# A nanobody against an ATP synthase epsilon chain

The starting nanobody lay across strands and loops of the ATP synthase epsilon chain from Thermodesulfobacteriota. All structures and binding effects described here were computed, not measured.

Target: MPVELTIHQPSEIFLNDAAVKVKAESPAGCFTLLPRHIDMATALVPGILSYETPEGREVFVALIGGILVKQGNSVTVATQMAVEGPLGDLKNAVDVMIREEDDRDRKTRAAVARLEADFVRRFMEFRKNA

Starting design: QVQLVETGGGLVQAGGSLRLSCAASGNISSDSRMGWYRQAPGKQRELVAAITSNGYTNYADSVQGRFTISRDNAKNAVYLQMNSLTPEDTAVYFCNARVYPDDSYGPGNNYWGQGTQVTVSS

Backbone model:
């Protein structure tokens, strides 16, 4: 049975789709999430998330990082920015995201971490009420 | 370019039933996900039910067992049978289609209908 994949930006749903497989990258490395995987939560690093539809199509989404939560049949991603498109275009987008993060990282890492944590908390509250 | 037209909304008493229909212009049957979202005043839009071209269905917990989604790929249409309606089901219901180009692996496209009002009275 496919999972319901939802990707949120701060004020809107970026993407909602059925997925039989989700691949993403955490600080501990790349991982694959299947529908029968146990429930989990993890941070995501800037990079490309991909998923496979039930029809066998692979979809690519560039993320500036965020949080992924699997709860039952739901996989939810909260991110500051997401872009969907052909893989080649997304590699350039990820490169830009990484360069901008490096420029800010020395001075603002703690502030960014607090914003990400606040976003996840609000998102978890939203999910309980949806 | 896909246009979605909803029909079947209206006013119904609690415990009653409605059937929503959504017809799509253009070819969306071969590699698409169609479904229904709803938005009540002051609330965010939420998924109600969705169905893939391969027939996999997903339902919001709040409608499981009461609502049934189906699609007719030949007619480019999706249907939502809503039974045992309660006032909490009152909302504007939007048809949605997420369509992928044929053999392209480019981004999927989302299309939305204009919405149809469903009102469930006590």
């Amino acid at each position: 049975m496919p999972v319901e994949l939802t990707i949120h930006q701060p004020s809107e749903i970026f993407l909602n789709d059925a997925a039989v497989k989700v691949k993403a990258e955490s600080p501990a490395g790349c991982f694959t999430l299947l529908p029968r995987h146990i429930d989990m939560a993890t941070a995501l690093v800037p990079g490309i998330l991909s998923y496979e539809t039930p029809e066998g199509r692979e979809v690519f989404v560039a993320l500036i990082g965020g949080i992924l939560v699997k709860q039952g049949n739901s996989v939810t991603v909260a991110t500051q920015m997401a872009v969907e498109g052909p893989l080649g275009d997304l590699k350039n987008a990820v490169d830009v995201m990484i360069r901008e993060e490096d420029d800010r990282d020395r001075k603002t890492r703690a502030a960014v971490a607090r914003l990400e944590a606040d976003f996840v908390r609000r998102f978890m509250e939203f999910r309980k009420n949806a | 370019q896909v246009q979605l037209v909803e029909t079947g909304g209206g006013l119904v008493q609690a415990g009653g039933s409605l059937r929503l229909s959504c017809a799509a212009s253009g070819n969306i049957s071969s590699d698409s996900r169609m479904g229904w979202y709803r938005q009540a005043p002051g609330k965010q839009r939420e998924l109600v039910a969705a169905i893939t071209s391969n027939g996999y269905t997903n339902y919001a917990d709040s409608v499981q067992g009461r609502f049934t989604i189906s699609r007719d790929n030949a007619k480019n249409a999706v249907y939502l049978q809503m039974n045992s309606l309660t006032p909490e089901d009152t909302a504007v219901y939007f048809c949605n289609a997420r369509v992928y180009p044929d053999d392209s692996y480019g981004p999927g496209n989302n299309y939305w209908g204009q919405g149809t009002q469903v009102t469930v009275s006590s």

Numbering is sequential along each chain, not by an antibody scheme. The binder's CDR1 formed salt bridges with target E4 and R57, while CDR2 met the target's P54–E55 loop. CDR3 reached from target D17 and R57 across to E84–P86. All edits were to the binder, and each mutant was built on and compared with the working design, the best so far.

## The contacts around target D17 and R57

The first mutant was R33K/S53K/Y100S. R33 had a salt bridge to target E4 and touched N16 and D17, while S53 hydrogen-bonded to E55. Y100 hydrogen-bonded to target D17 and Y51 and packed against T53, R57 and V59. Predicted affinity fell, and no reliable pose emerged. Shrinking Y100 may have left a gap, though any of the edits could have been responsible.

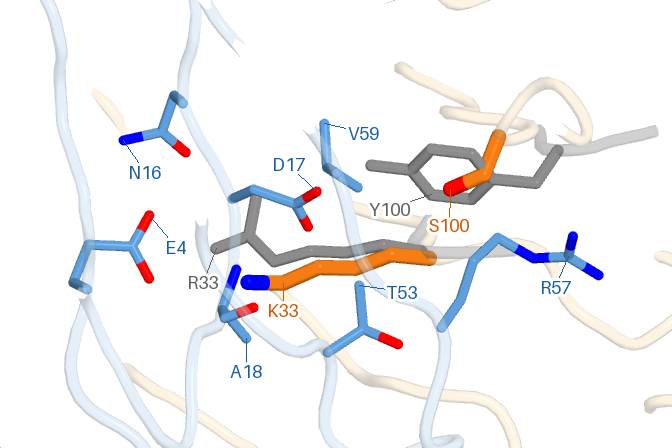
R33K and Y100S overlaid on the earlier pose, with old side chains gray, new ones orange and target residues, including E4, D17 and R57, blue. Each close-up shows one of several predicted models, with close polar atoms joined by dashes; a bond that most other predictions lack is treated as absent in the text.

S53N/Y100W again changed a partner of target E55 and the ring between D17 and R57. It ranked worse, with its placement uncertain. Tryptophan may have been too bulky, or asparagine a poor substitute for the small serine.

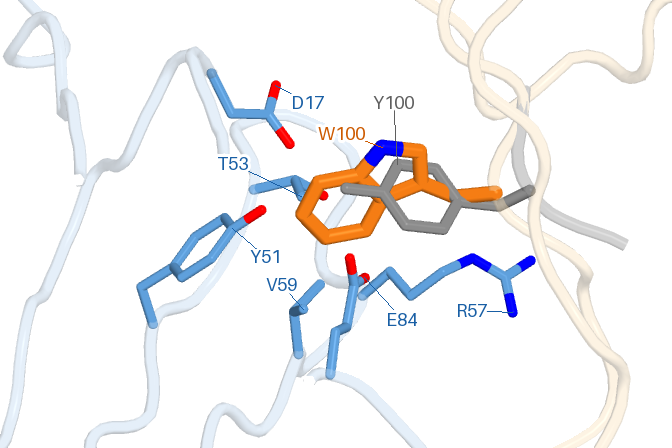
Y100W overlaid on the earlier pose near target D17, Y51 and R57.

Y100F/Y105P removed the hydroxyl of Y100 and replaced Y105, which rested against target R57. The calculation disfavored it and gave no dependable pose. Phenylalanine cannot hydrogen-bond to target D17, and proline restricts the backbone; either could have mattered.

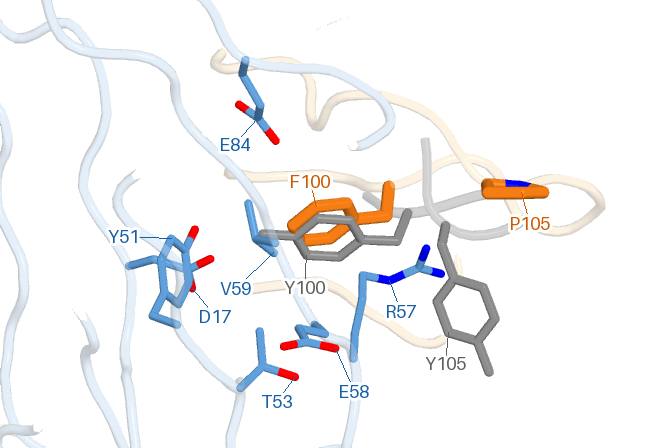
Y100F and Y105P with target D17, Y51 and R57.

R33G/S104N changed the salt-bridge partner of target E4 and a serine whose backbone bonded to R57. The result was a predicted loss, without a trustworthy structure. Giving up arginine's charge and reach beside the acidic E4 and D17 was a plausible cost.

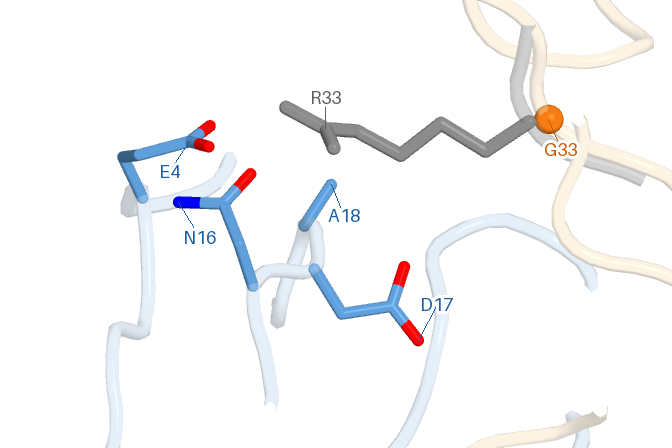
R33G overlaid on the earlier pose beside target E4, N16 and D17.

## CDR3 along target R57 and E84–P86

In D102M/Y105F/G106L, the old D102 had grazed target R57, Y105 had packed on it, and G106 had brushed P86. This mutant ranked worse and could not be placed with confidence. The loop may have needed glycine's flexibility, but the slim contacts did not explain the result.

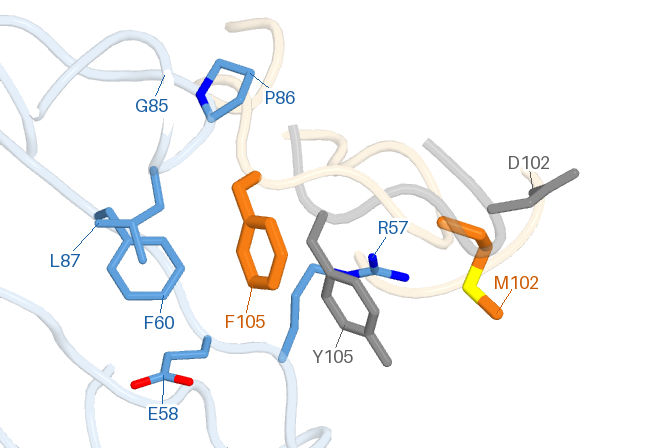
Y105F and D102M overlaid on the earlier pose near target R57 and P86.

D31L/P107H replaced D31, which paired with target R57 but sat near the like-charged E55, and P107, which lay against E84, G85 and P86. Predicted affinity dropped, and the pose was unresolved. Losing the salt bridge may have outweighed any relief from repulsion, or histidine may have crowded the target.

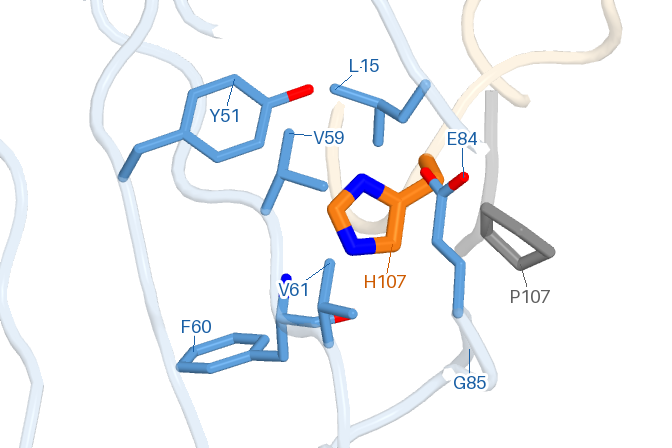
P107H overlaid on the earlier pose near target E84 and G85.

Y100H/Y105S changed both tyrosines that packed on target R57, including the one bonded to D17 and Y51. The calculation favored it, and it became the working design. H100 kept the bond to target D17 and the packing on T53 and R57, while S105 made no lasting contact. Binder Y37 gained a hydrogen bond to E4, and binder N96 and W112 engaged N16, although R33, N54 and P107 each lost a contact. A compact ring able to bond to D17 may suit position 100, which would fit the results with serine, tryptophan and phenylalanine. None of those edits was tested alone, however, and neither was histidine.

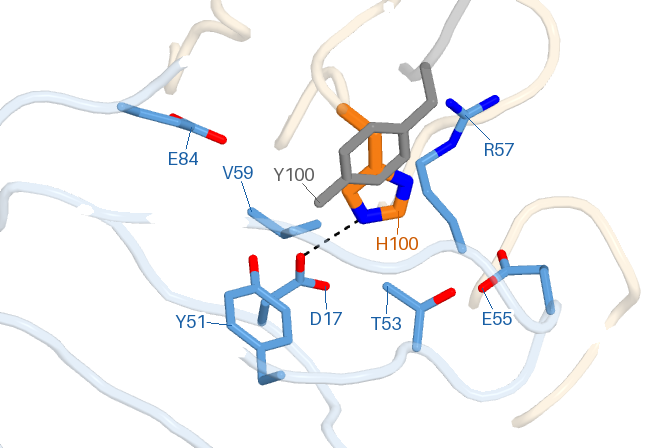
Y100H among target D17, T53 and R57.

## The rim, from target E55 to P86

N54K/T57I edited N54, which packed on target E55, and binder T57, which had no stable contact. Predicted affinity rose, and both edits were kept. K54 still packed on E55, and I57 remained out of contact. Binder T52 gained a hydrogen bond to E55 and G108 a backbone bond to E84, while Y37 and N96 lost their bonds to target N16. Lysine's positive charge may have complemented E55, though no salt bridge appeared.

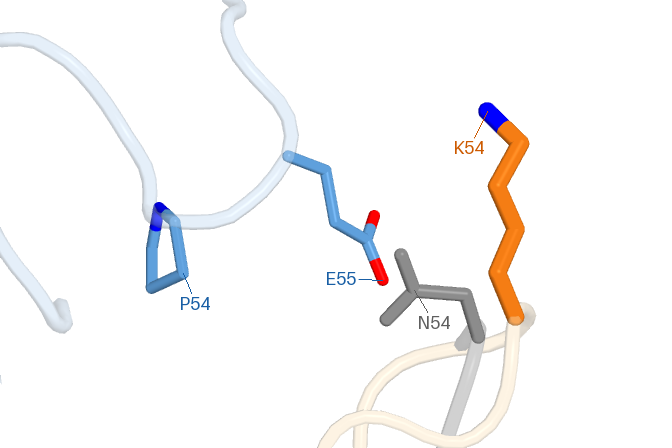
N54K beside target P54 and E55.

S32N/S105M/P107A changed two serines without steady target contacts and the proline, which by then was packing on target E84 again. A predicted gain made this the working design. A107 held the E84 contact, M105 just grazed P86, and N32 found no steady partner, while binder P101 lost its packing on V59. These small changes did not explain the gain; CDR3 may simply have settled more comfortably.

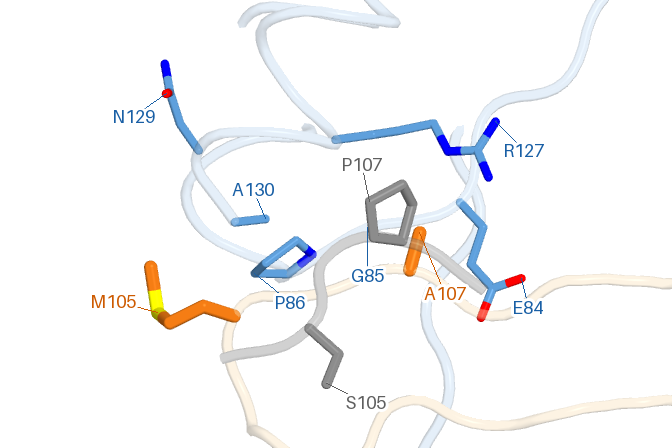
P107A and S105M near target E84, G85 and P86.

## Target P54 and the CDR3 anchors

Y56A/G108A replaced Y56, which packed on target P54, and G108, whose backbone bonded to E84. Predicted affinity fell sharply. Both alanines kept those contacts, but the pose shifted, and binder Y37, N110 and W112 lost packing on target E4, L15 and I13, respectively. A smaller surface against P54, or a methyl group where the loop needed glycine, could have moved the whole binder.

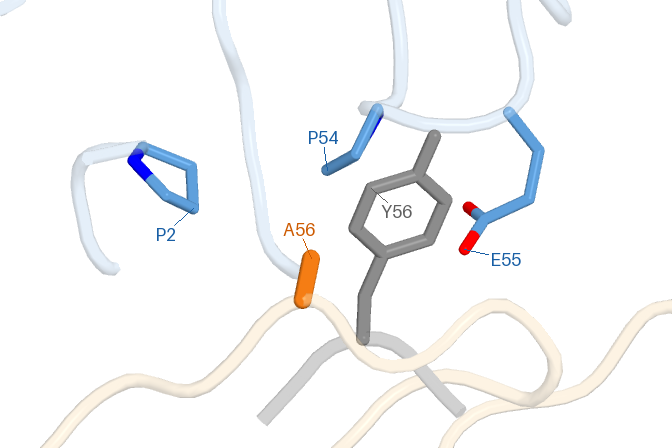
Y56A near target P2, P54 and E55.

S29G/Y56A/G108A made the same changes at the P54 and E84 contacts and also replaced S29, which had no steady partner. It ranked far worse than the working design, with no credible pose. The added glycine evidently did not rescue the pair.

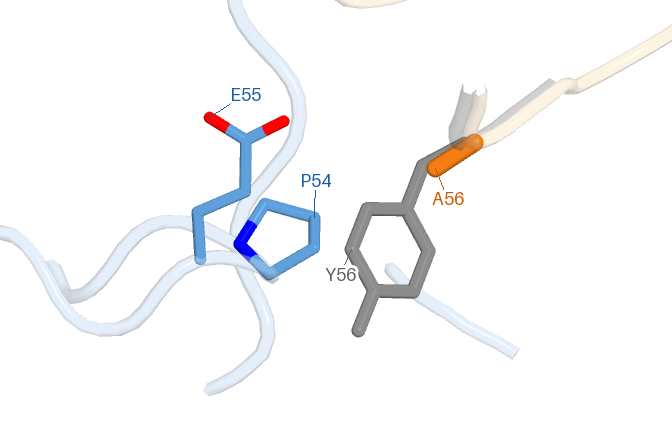
Y56A overlaid on the earlier pose beside target P54 and E55.

Y56R/N58M altered the tyrosine on target P54 and an asparagine that by then only skimmed P2 and A18. The calculation disfavored it. R56 hydrogen-bonded to the P54 backbone and M58 packed on P2 and P54, but the binder moved. Its R33 traded the salt bridge with target E4 for one with D17, so the new contacts may have come at the expense of a better overall fit.

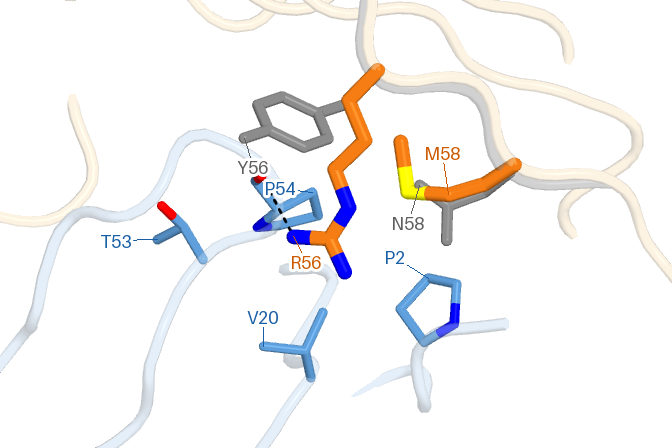
Y56R and N58M near target P2 and P54, with the old binder overlaid on the new pose.

K54R/P101L changed the lysine against target E55 and the proline whose backbone bonded to R57. A large predicted loss followed, and no pose was convincing. Since arginine preserved the charge, losing proline's rigidity seemed the likelier cause, though this was not isolated.

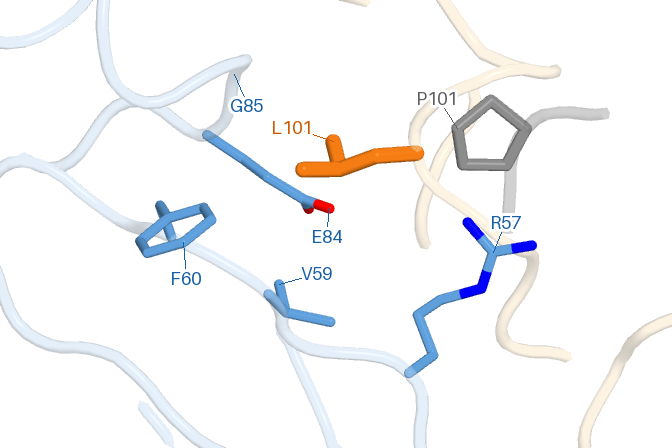
P101L overlaid on the earlier pose near target R57 and V59.

P101E/D103M/M105I replaced that proline again, along with D103, which had no stable contact, and M105, which brushed target P86. It ranked worse. I105 packed on target V83 and D89, but neither E101 nor M103 held a contact. The loss of the backbone bond to R57 again suggested that proline helped shape the loop.

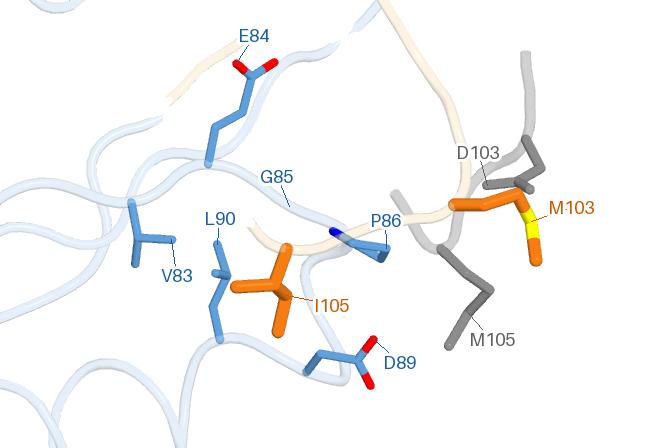
M105I and D103M near target V83, P86 and D89, with the old binder overlaid on the new pose.

Y56H/R98K edited the ring on target P54 and R98, which formed salt bridges with D17 and E84, hydrogen-bonded to Y51 and packed on L15. The calculation strongly disfavored it and left its placement uncertain. Lysine keeps the charge but probably cannot span these partners as arginine's broad guanidinium group does. Histidine at 56 may also have contributed.

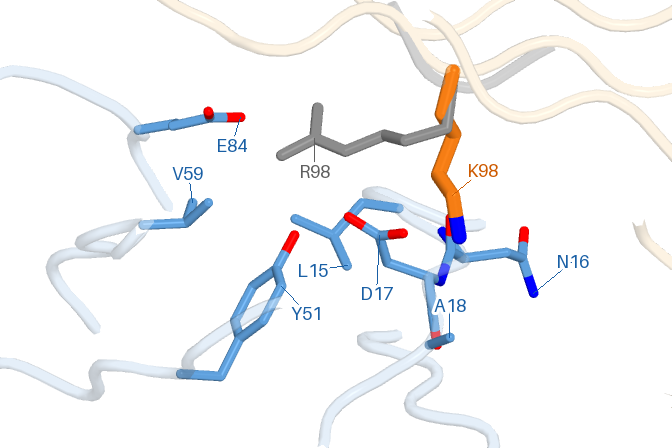
R98K overlaid on the earlier pose among target D17, Y51 and E84.

## What the target wants

The best design overall carried S32N/N54K/T57I/Y100H/Y105M/P107A. It ranked far better than the start in predicted affinity, and its modelled interface was moderately confident.

Final design: QVQLVETGGGLVQAGGSLRLSCAASGNISSDNRMGWYRQAPGKQRELVAAITSKGYINYADSVQGRFTISRDNAKNAVYLQMNSLTPEDTAVYFCNARVHPDDSMGAGNNYWGQGTQVTVSS

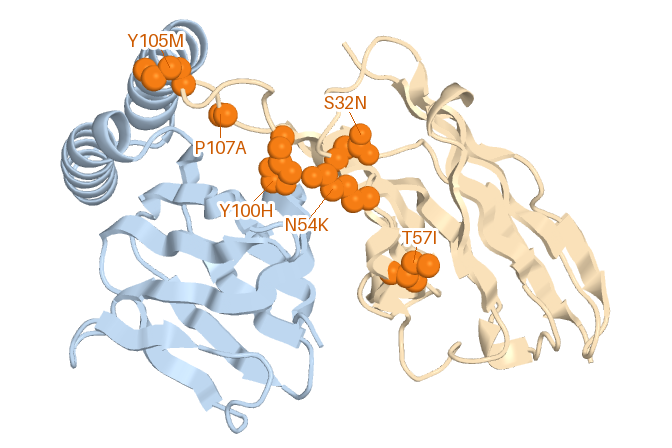
The final complex, with the target pale blue, the binder pale orange and side chains that differ from the start as orange spheres.

The predictions favor meeting this target's charges with binder arginines at 33, for E4, and 98, for D17 and E84, and with D31 opposite R57. They favor a compact, hydrogen-bonding ring at 100, as in H100, and T52 and K54 beside target E55. P101 and G108 supply backbone bonds to target R57 and E84, with a small A107 alongside. Packing comes from Y56 on target P54, N110 on L15, and framework Y37, L47 and W112 on E4, I13 and N16.

Because edits came in groups, single-position preferences remain inferences. With that limit, the predictions argue against replacing R33, Y56, R98, P101 or G108, against bulk at 107, and against chasing new contacts that pull the binder out of its pose.